The target is the UPAR/Ly6 domain-containing protein from Episquamata.

Target sequence: MNKLLSVGLWILLAFSMVNSLKCYTCLFELKNGTCPSPKPPCIAQSRESCFRQKLFTESVLLYTTAGCAYDCRDVNGGRHIHHVNKCCTTEMCNSP
Starting binder sequence: QNILERLIKLLKEGKYKELAKELLKIVKELLKEQSGDDDDDKGHKFSDDEIIEIVVDIIEFEKKHFKHETDEEIIMILFFAIAVLISQ

The two are predicted to dock like this:
Amino acid sequence: MNKLLSVGLWILLAFSMVNSLKCYTCLFELKNGTCPSPKPPCIAQSRESCFRQKLFTESVLLYTTAGCAYDCRDVNGGRHIHHVNKCCTTEMCNSP
Amino acid sequence: QNILERLIKLLKEGKYKELAKELLKIVKELLKEQSGDDDDDKGHKFSDDEIIEIVVDIIEFEKKHFKHETDEEIIMILFFAIAVLISQ
């Protein structure tokens, strides 16, 4: 009886310590990967992943952004604005 | 301060072409002060009209994504993108 309660408490404690997904966050990166406006990592909410997205026009890189995104999908395409997005689900996986 | 509120108002109202024109004007004024200005516009890869069209496309792209960007942050991205386009 007491041993079942103790095991249950440890399971609940371990469950509450389940890793939150932290993602690198930057509003925009310079060409060399530097983030001039650094922000704290974001905590991915339900149905969010880390993302890293680059936006191009006519092969010119305009900016790179990184953070948490809802229903994140890998993308490589676009017509006038070409964008490449990569999603990942490990801690800080979207960092430069 | 009042300039940022005006830009955000344009963004919220969906006046993307007007917003792009205002942003381009502001960036040009800032770069003119910094560089001491000259009369050489030759050699630029993107015309003003092309930059405006590209900026409108960026705004439409950023508004469709499920990212956690505020209107202020979108405007900051647009300033940076314009600076990159002008420097080409």
């Amino acid at each position: 009886m007491n041993k079942l309660l103790s095991v249950g408490l440890w399971i609940l404690l371990a469950f509450s310590m389940v890793n939150s997904l932290k993602c690198y966050t930057c509003l925009f990166e310079l060409k060399n990967g530097t983030c001039p406006s650094p922000k704290p990592p974001c905590i991915a909410q339900s149905r969010e992943s880390c993302f890293r997205q680059k936006l191009f026009t006519e092969s010119v890189l305009l900016y790179t952004t990184a953070g948490c995104a809802y229903d994140c999908r890998d993308v490589n395409g676009g017509r006038h604005i070409h964008h490449v997005n990569k999603c990942c689900t490990t801690e800080m996986c979207n960092s430069p | 301060q009042n300039i940022l509120e005006r830009l955000i108002k344009l963004l919220k109202e969906g006046k993307y072409k007007e917003l792009a024109k205002e942003l381009l004007k502001i960036v040009k004024e800032l770069l003119k002060e910094q560089s001491g200005d000259d009369d050489d516009d030759k050699g630029h890869k993107f015309s003003d009209d092309e930059i405006i069209e590209i900026v409108v496309d960026i705004i439409e792209f950023e508004k469709k994504h499920f990212k956690h960007e505020t209107d202020e942050e979108i405007i900051m991205i647009l300033f940076f993108a314009i600076a990159v386009l002008i420097s080409q």

All structures described here are modelled, and every stated effect on binding rests on a computed interface score, not on an experiment.

The first design carries two loop mutations in the binder, H44R and E69R. In the starting model His44 has no steady contact with the target, and Glu69 makes only a slight contact with the target's Thr65. As a result of H44R and E69R, predicted affinity increases, and this design becomes the baseline. Arg69 now lies against the target's Leu27 and hydrogen-bonds to Thr65, whereas Arg44 still touches nothing steadily. The longer side chain at 69 probably contributes through its added reach, but the two mutations are not tested apart.

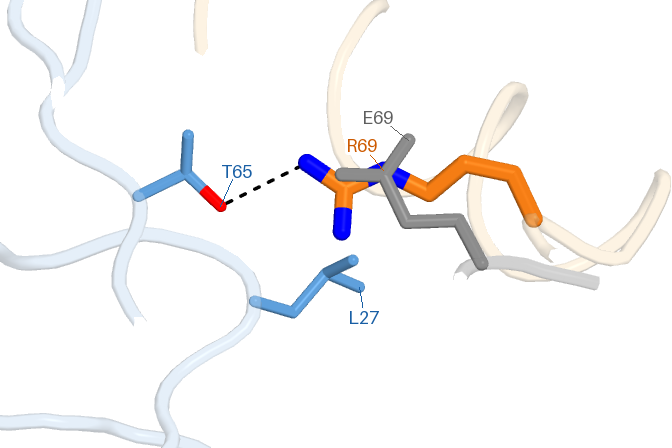
Close-up of E69R near the target's Leu27 and Thr65, with the old side chain in gray, the new one in orange and the target's residues in blue. Each close-up shows one of several predicted models, with close polar atoms joined by dashes; the text follows the consensus of the predictions, so the two can differ.

The next design combines I77V and L85M, both on the binder's fourth helix. Ile77 sits against the target's Leu27 and Tyr63, and Leu85 against its Leu62. The interface with the target after I77V and L85M is, by prediction, much less stable, and the baseline stays as it is. Val77 and Met85 keep the same target partners as the residues they replace, so the contact list does not explain the size of the loss. Valine's smaller side chain may fill the space at 77 less well.

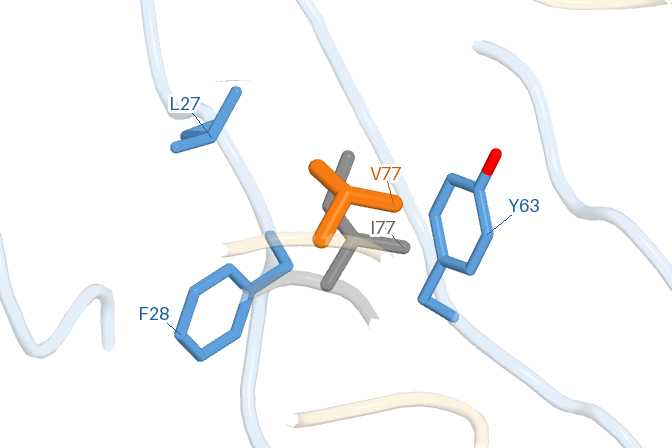
Close-up of I77V with the target's Leu27, Phe28 and Tyr63.

F61Q and I77W are then introduced together. Phe61, on the third helix, contacts the target's Gln53, Leu55 and His83; Ile77 again covers Leu27 and Tyr63. If both mutations are introduced, the predicted verdict for binding is a large impairment, and the baseline is retained. The model does not place this variant reliably, so its new contacts cannot be read. A plausible factor is the exchange of a large aromatic side chain for a polar amide at 61, though the bulk of Trp77 could matter as much.

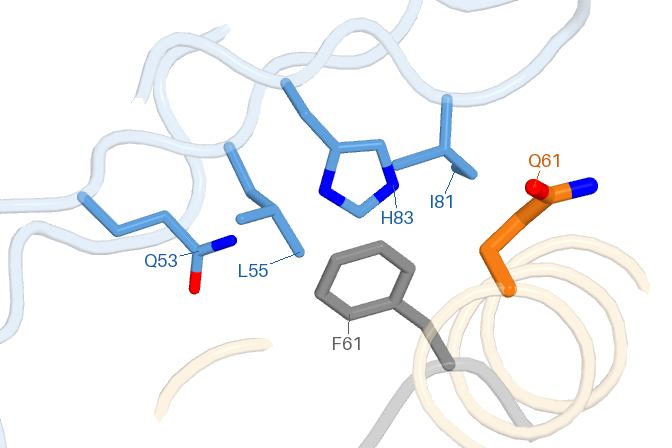
Close-up of F61Q with the target's Gln53, Leu55, Ile81 and His83.

The following design pairs D57E with I77M. In the baseline, Asp57 on the third helix lies against the target's Ile81, and Ile77 keeps its contacts with Leu27 and Tyr63. As a result of D57E and I77M, predicted affinity decreases sharply, and the design is not carried forward. Glu57 in fact gains contacts, touching Gly78, Arg79, His80 and Ile81 and hydrogen-bonding to the backbone of the last three. Met77 retains both of its partners. Elsewhere, Lys45 loses its hydrogen bond to the backbone of the target's Glu58, and Ile58 and Phe61 each drop a hydrophobic contact. Extra polar contacts at 57 evidently do not offset the other changes in the prediction, but the contacts do not show which mutation is responsible.

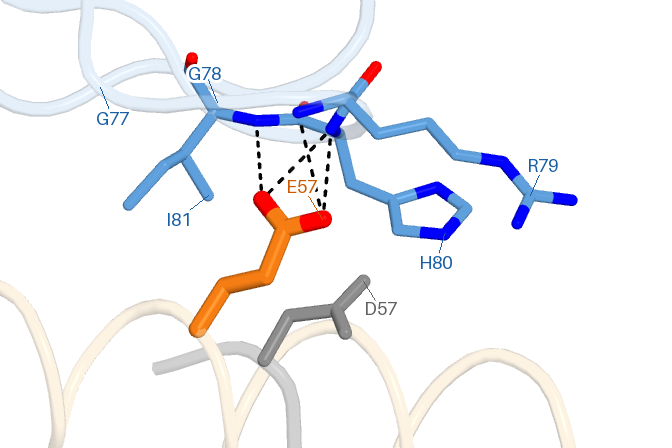
Close-up of D57E with the target's Gly77, Gly78, Arg79, His80 and Ile81.

K45H and F61L come next. Lys45, in a loop, hydrogen-bonds to the backbone of the target's Glu58 and rests on Val60, while Phe61 contacts Gln53, Leu55 and His83. The interface with the target after K45H and F61L is predicted to be less stable, and the baseline stands. His45 still hydrogen-bonds to Glu58 but no longer covers Val60. Leu61 reaches Ile81 and His83 and gives up Gln53 and Leu55. Loss of the aromatic ring at 61 is a likely contributor, without being isolated from the change at 45.

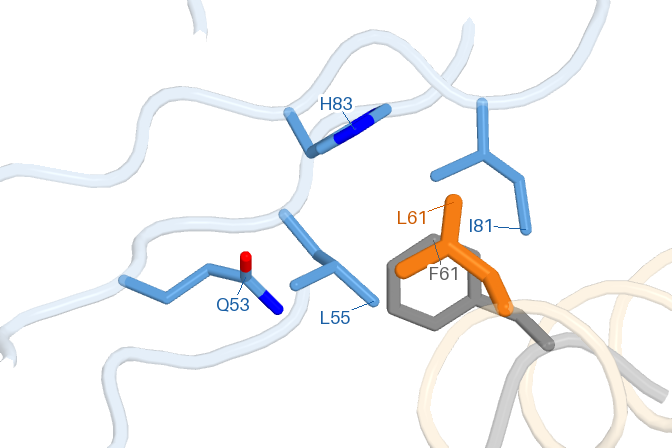
Close-up of F61L with the target's Gln53, Leu55, Ile81 and His83.

I58Q is tested alone. Ile58, on the third helix, is in contact with the target's Leu62 and Tyr63. If I58Q is introduced, the verdict for binding is predicted to be a large impairment, and the baseline does not change. The variant has no dependable modelled pose, so no contacts can be assigned to Gln58. The probable reason is polarity: an amide replaces a hydrocarbon side chain facing a leucine and a tyrosine.

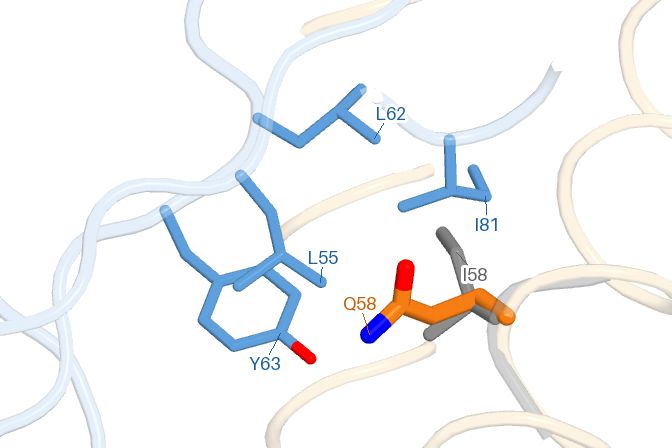
Close-up of I58Q, with the variant laid onto the earlier design's pose, beside the target's Leu55, Leu62, Tyr63 and Ile81.

Two third-helix residues are shortened together in I54V and I58V. Ile54 lies against the target's Thr57, and Ile58 against Leu62 and Tyr63. As a result of I54V and I58V, affinity is predicted to increase, and the design becomes the new baseline. Val54 keeps Thr57, and Val58 keeps Tyr63 but not Leu62; Lys45 also loses its hydrogen bond to the backbone of Glu58. The contacts therefore do not account for the gain. They indicate only that smaller hydrophobic side chains are compatible with this surface.

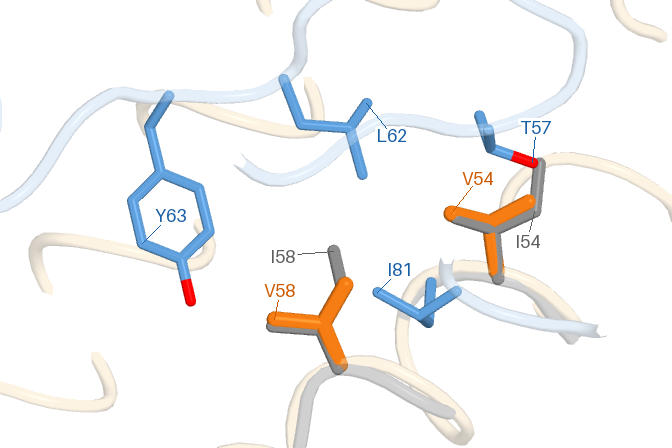
Close-up of I58V and I54V with the target's Thr57, Leu62, Tyr63 and Ile81.

F80M alters the fourth helix, where Phe80 contacts the target's Phe28, Leu30 and Tyr63. The interface with the target after F80M is predicted to be about as stable as before, and the baseline is kept. Met80 retains Phe28 and Tyr63 and exchanges Leu30 for Leu62. One large hydrophobic side chain appears to stand in for another here.

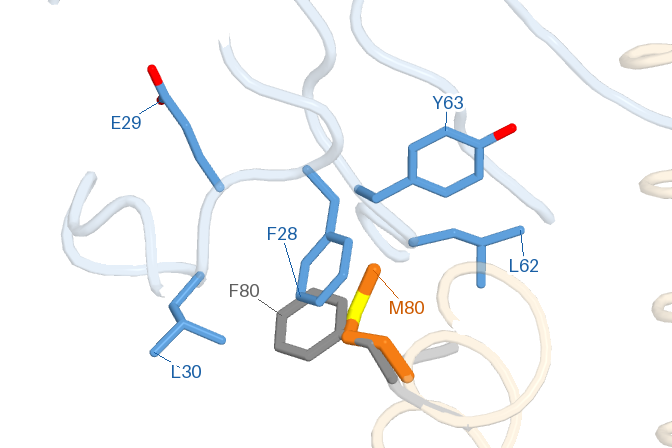
Close-up of F80M with the target's Phe28, Glu29, Leu30, Leu62 and Tyr63.

K45D and E62D are introduced as a pair. In the current baseline Lys45 touches the target's Glu58 and Val60 only lightly, and Glu62, on the third helix, hydrogen-bonds to Tyr63. If K45D and E62D are introduced, the predicted verdict for binding is a large impairment, and the baseline remains. Asp45 has no steady contact, and Asp62 keeps only a faint one with Tyr63. The shorter acid at 62 and the negative charge placed near Glu58 are both plausible causes.

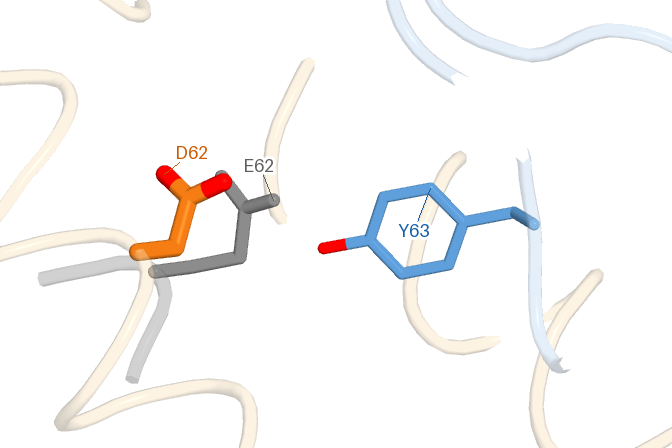
Close-up of E62D with the target's Tyr63.

The next design contains E53R and E73Y. Glu53, on the third helix, has no steady contact; Glu73, on the fourth, lies against the target's Leu27 and forms a salt bridge with Lys39. As a result of E53R and E73Y, predicted affinity decreases sharply, leaving the baseline in place. Arg53 gains a hydrogen bond to His80, and Tyr73 keeps Leu27 and hydrogen-bonds to Thr65, a partner that the binder's Arg69 loses along with Leu27. Loss of the charge pairing with Lys39 may weigh against the design, although E53R is not separated from it.

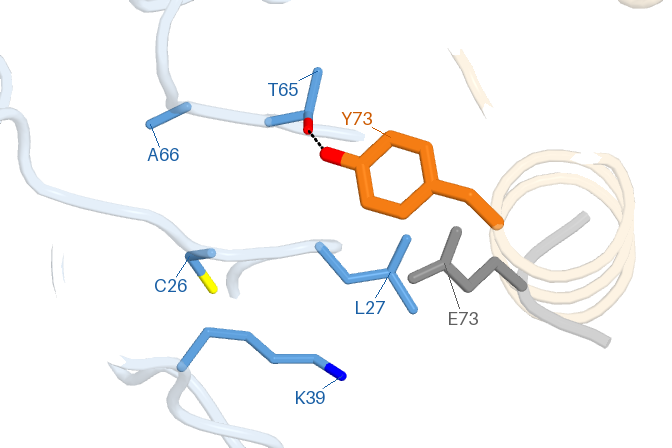
Close-up of E73Y with the target's Cys26, Leu27, Lys39, Thr65 and Ala66.

D57L replaces the third-helix aspartate that lies against the target's Ile81. The interface with the target after D57L is, by prediction, roughly as stable as before, and the baseline is unchanged. Leu57 contacts both His80 and Ile81, while the binder's Phe61 lets go of Ile81. The added hydrophobic contact may simply be balanced by the one lost.

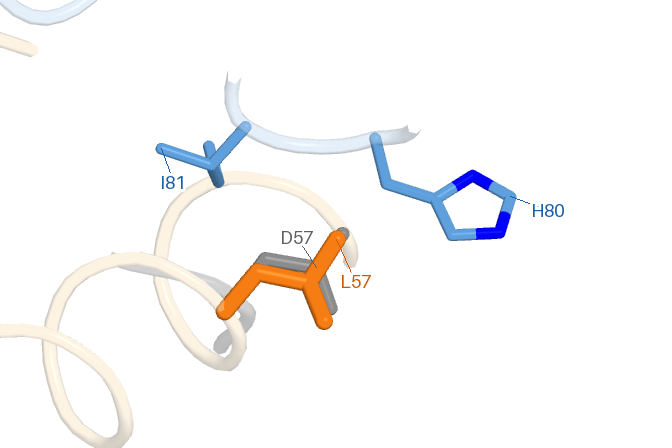
Close-up of D57L with the target's His80 and Ile81.

F66H affects a loop residue, Phe66, that rests on the target's Phe51 and Thr65. If F66H is introduced, the predicted verdict for binding is improvement, and this design replaces the baseline. His66 stays against Phe51 and adds a hydrogen bond to Gln53, while contacts from Phe61 to Ile81 and from Met76 to Phe28 disappear. Histidine probably suits the site because it is aromatic and polar at once.

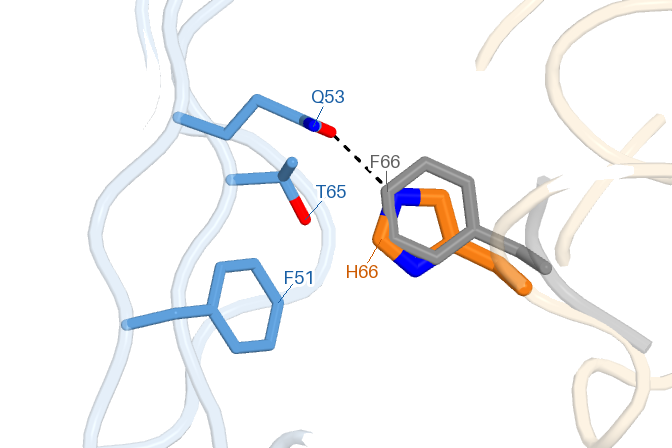
Close-up of F66H with the target's Phe51, Gln53 and Thr65.

R69F and V84L follow. Arg69 lies against the target's Leu27 and hydrogen-bonds to Thr65; Val84, on the fourth helix, only grazes Val60, Leu61 and Leu62. As a result of R69F and V84L, affinity is predicted to decrease sharply, and the baseline holds. Phe69 contacts Leu27 and Phe51, and Leu84 contacts Leu62 and Tyr63, but the whole binder shifts and Phe46 loses Glu58 and Val60. Phenylalanine cannot replace arginine's hydrogen bond to Thr65, which may be part of the cause.

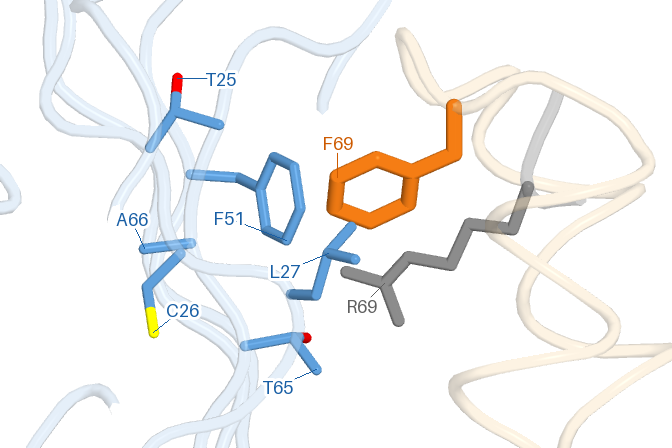
Close-up of R69F with the target's Thr25, Cys26, Leu27, Phe51, Thr65 and Ala66.

M76Y changes a fourth-helix residue that lies against the target's Leu27. The interface with the target after M76Y is expected to be about as stable as before, and the baseline stays. Tyr76 makes only slight contact with Leu27 and Phe28, which suggests that the methionine's contact counts for little in the prediction.

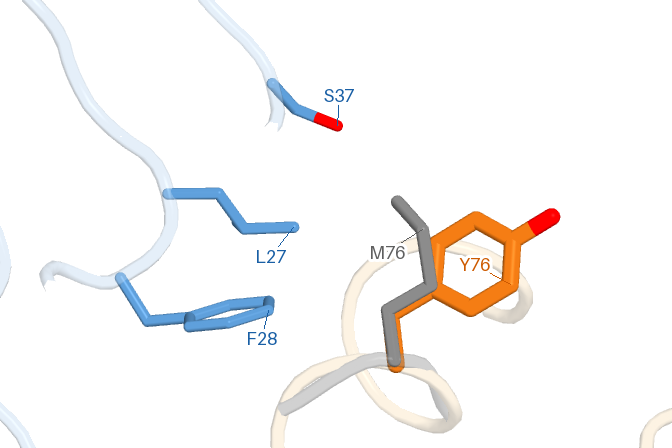
Close-up of M76Y with the target's Leu27, Phe28 and Ser37.

F80G removes the side chain that covers the target's Phe28, Leu30 and Tyr63. If F80G is introduced, the predicted verdict for binding is essentially no change, and the baseline is not replaced. Gly80 has no steady contact, though the binder's Ile77 picks up Phe28. That new contact may compensate in part; otherwise the contacts do not explain so small an effect.

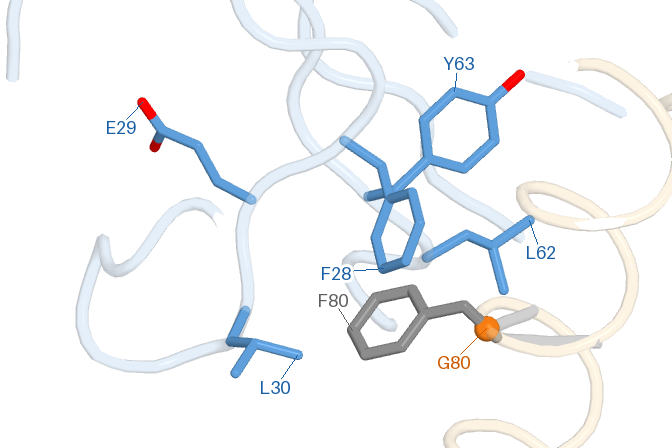
Close-up of F80G with the target's Phe28, Glu29, Leu30, Leu62 and Tyr63.

F61I tests position 61 by itself, where Phe61 contacts the target's Gln53, Leu55 and His83. As a result of F61I, predicted affinity decreases sharply, and the baseline is kept. Ile61 holds Leu55 and gains Ile81 but loses Gln53 and His83. The likely reason is that a smaller, non-aromatic side chain cannot cover the same group of residues.

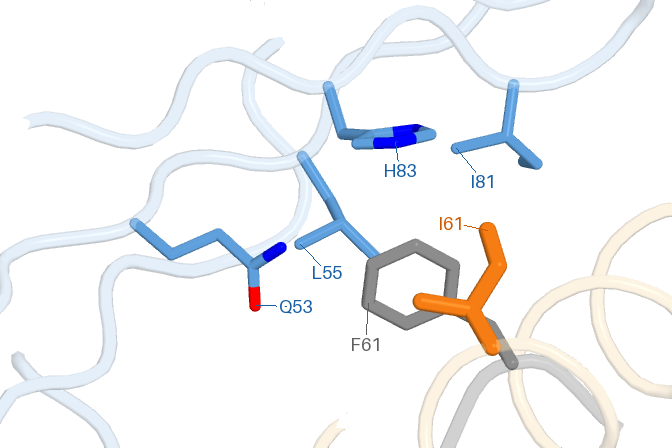
Close-up of F61I with the target's Gln53, Leu55, Ile81 and His83.

E73R and F80I are combined next. Glu73 touches the target's Leu27 and pairs with Lys39, and Phe80 covers Phe28, Leu30 and Tyr63. The interface with the target after E73R and F80I is predicted to be less stable, so the baseline persists. Arg73 still touches Leu27 but sets a positive charge close to Lys39, and Ile80 retains only Phe28. Charge repulsion at 73 is the more plausible reason, since losing the whole side chain at 80 leaves the prediction nearly unchanged.

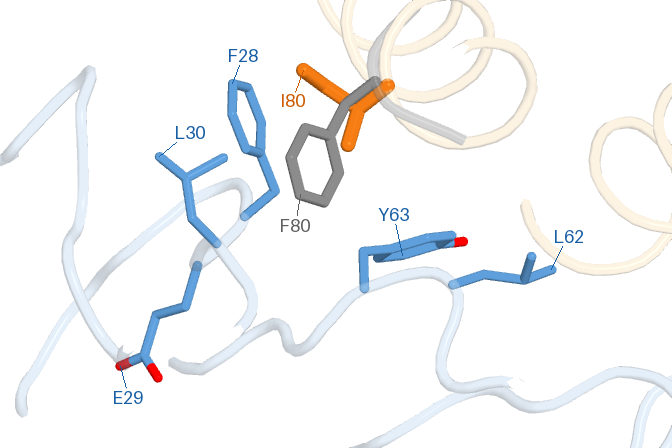
Close-up of F80I with the target's Phe28, Glu29, Leu30, Leu62 and Tyr63.

The last design joins R69H to V84L. Arg69 contacts the target's Leu27 and hydrogen-bonds to Thr65, and Val84 lightly touches Val60, Leu61 and Leu62. If R69H and V84L are introduced, the predicted verdict for binding is impairment, and the baseline stands. His69 keeps Leu27 without the hydrogen bond to Thr65, and Leu84 settles on Leu62. The lost hydrogen bond is a reasonable explanation, but V84L is present here too.

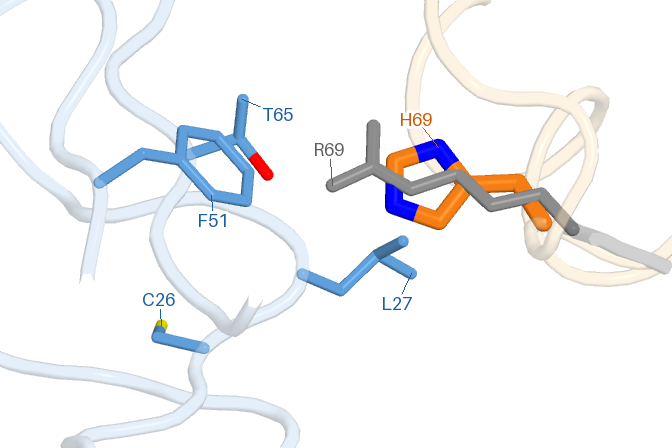
Close-up of R69H with the target's Cys26, Leu27, Phe51 and Thr65.

The overall best is therefore the design carrying H44R, E69R, I54V, I58V and F66H, which is predicted to bind far better than the starting design.

Final binder sequence: QNILERLIKLLKEGKYKELAKELLKIVKELLKEQSGDDDDDKGRKFSDDEIIEVVVDVIEFEKKHHKHRTDEEIIMILFFAIAVLISQ

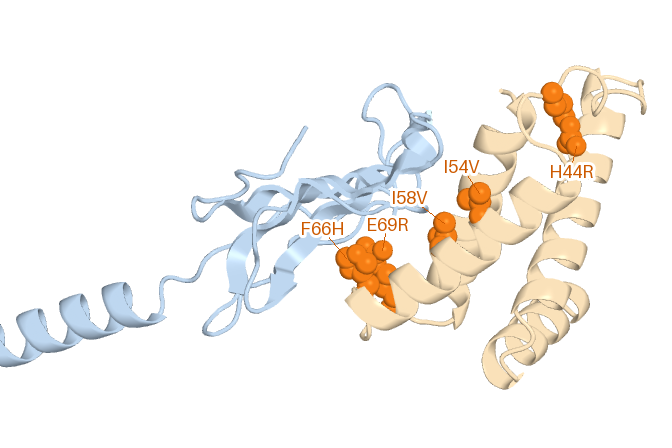
The whole final complex, with the target in pale blue, the binder in pale orange and the side chains that differ from the start as orange spheres.

Taken together, the predictions favor a binder that presents a hydrophobic third helix to this target, with polar and charged groups at defined points around it. Position 61 calls for phenylalanine against the target's Gln53, Leu55 and His83: isoleucine alone is strongly unfavorable, and the designs with leucine or glutamine also fare worse. Position 58 needs a hydrophobic side chain facing Tyr63; valine is accepted, and glutamine is to be avoided. Position 66 favors histidine, which joins contact with Phe51 to a hydrogen bond with Gln53.

Other preferences are less certain because mutations were combined. Arginine at 69, reaching Leu27 and Thr65, appears in a favorable pair, and both designs that replace it do worse, each also carrying V84L. An acid at 73 suits the target's Lys39, and both replacements occur in poorer designs. Isoleucine at 77, against Leu27 and Tyr63, is best left alone, as valine, methionine and tryptophan all appear in much poorer pairs. Glutamate at 62 is likewise the safer choice for hydrogen bonding to Tyr63.

Positions 76 and 80 are more tolerant: tyrosine at 76, and methionine or even glycine at 80, change little in the predictions. Leucine at 57 is also neutral. The main things to avoid are polar replacements in the hydrophobic third-helix contacts, loss of the aromatic ring at 61, and positive charge beside Lys39.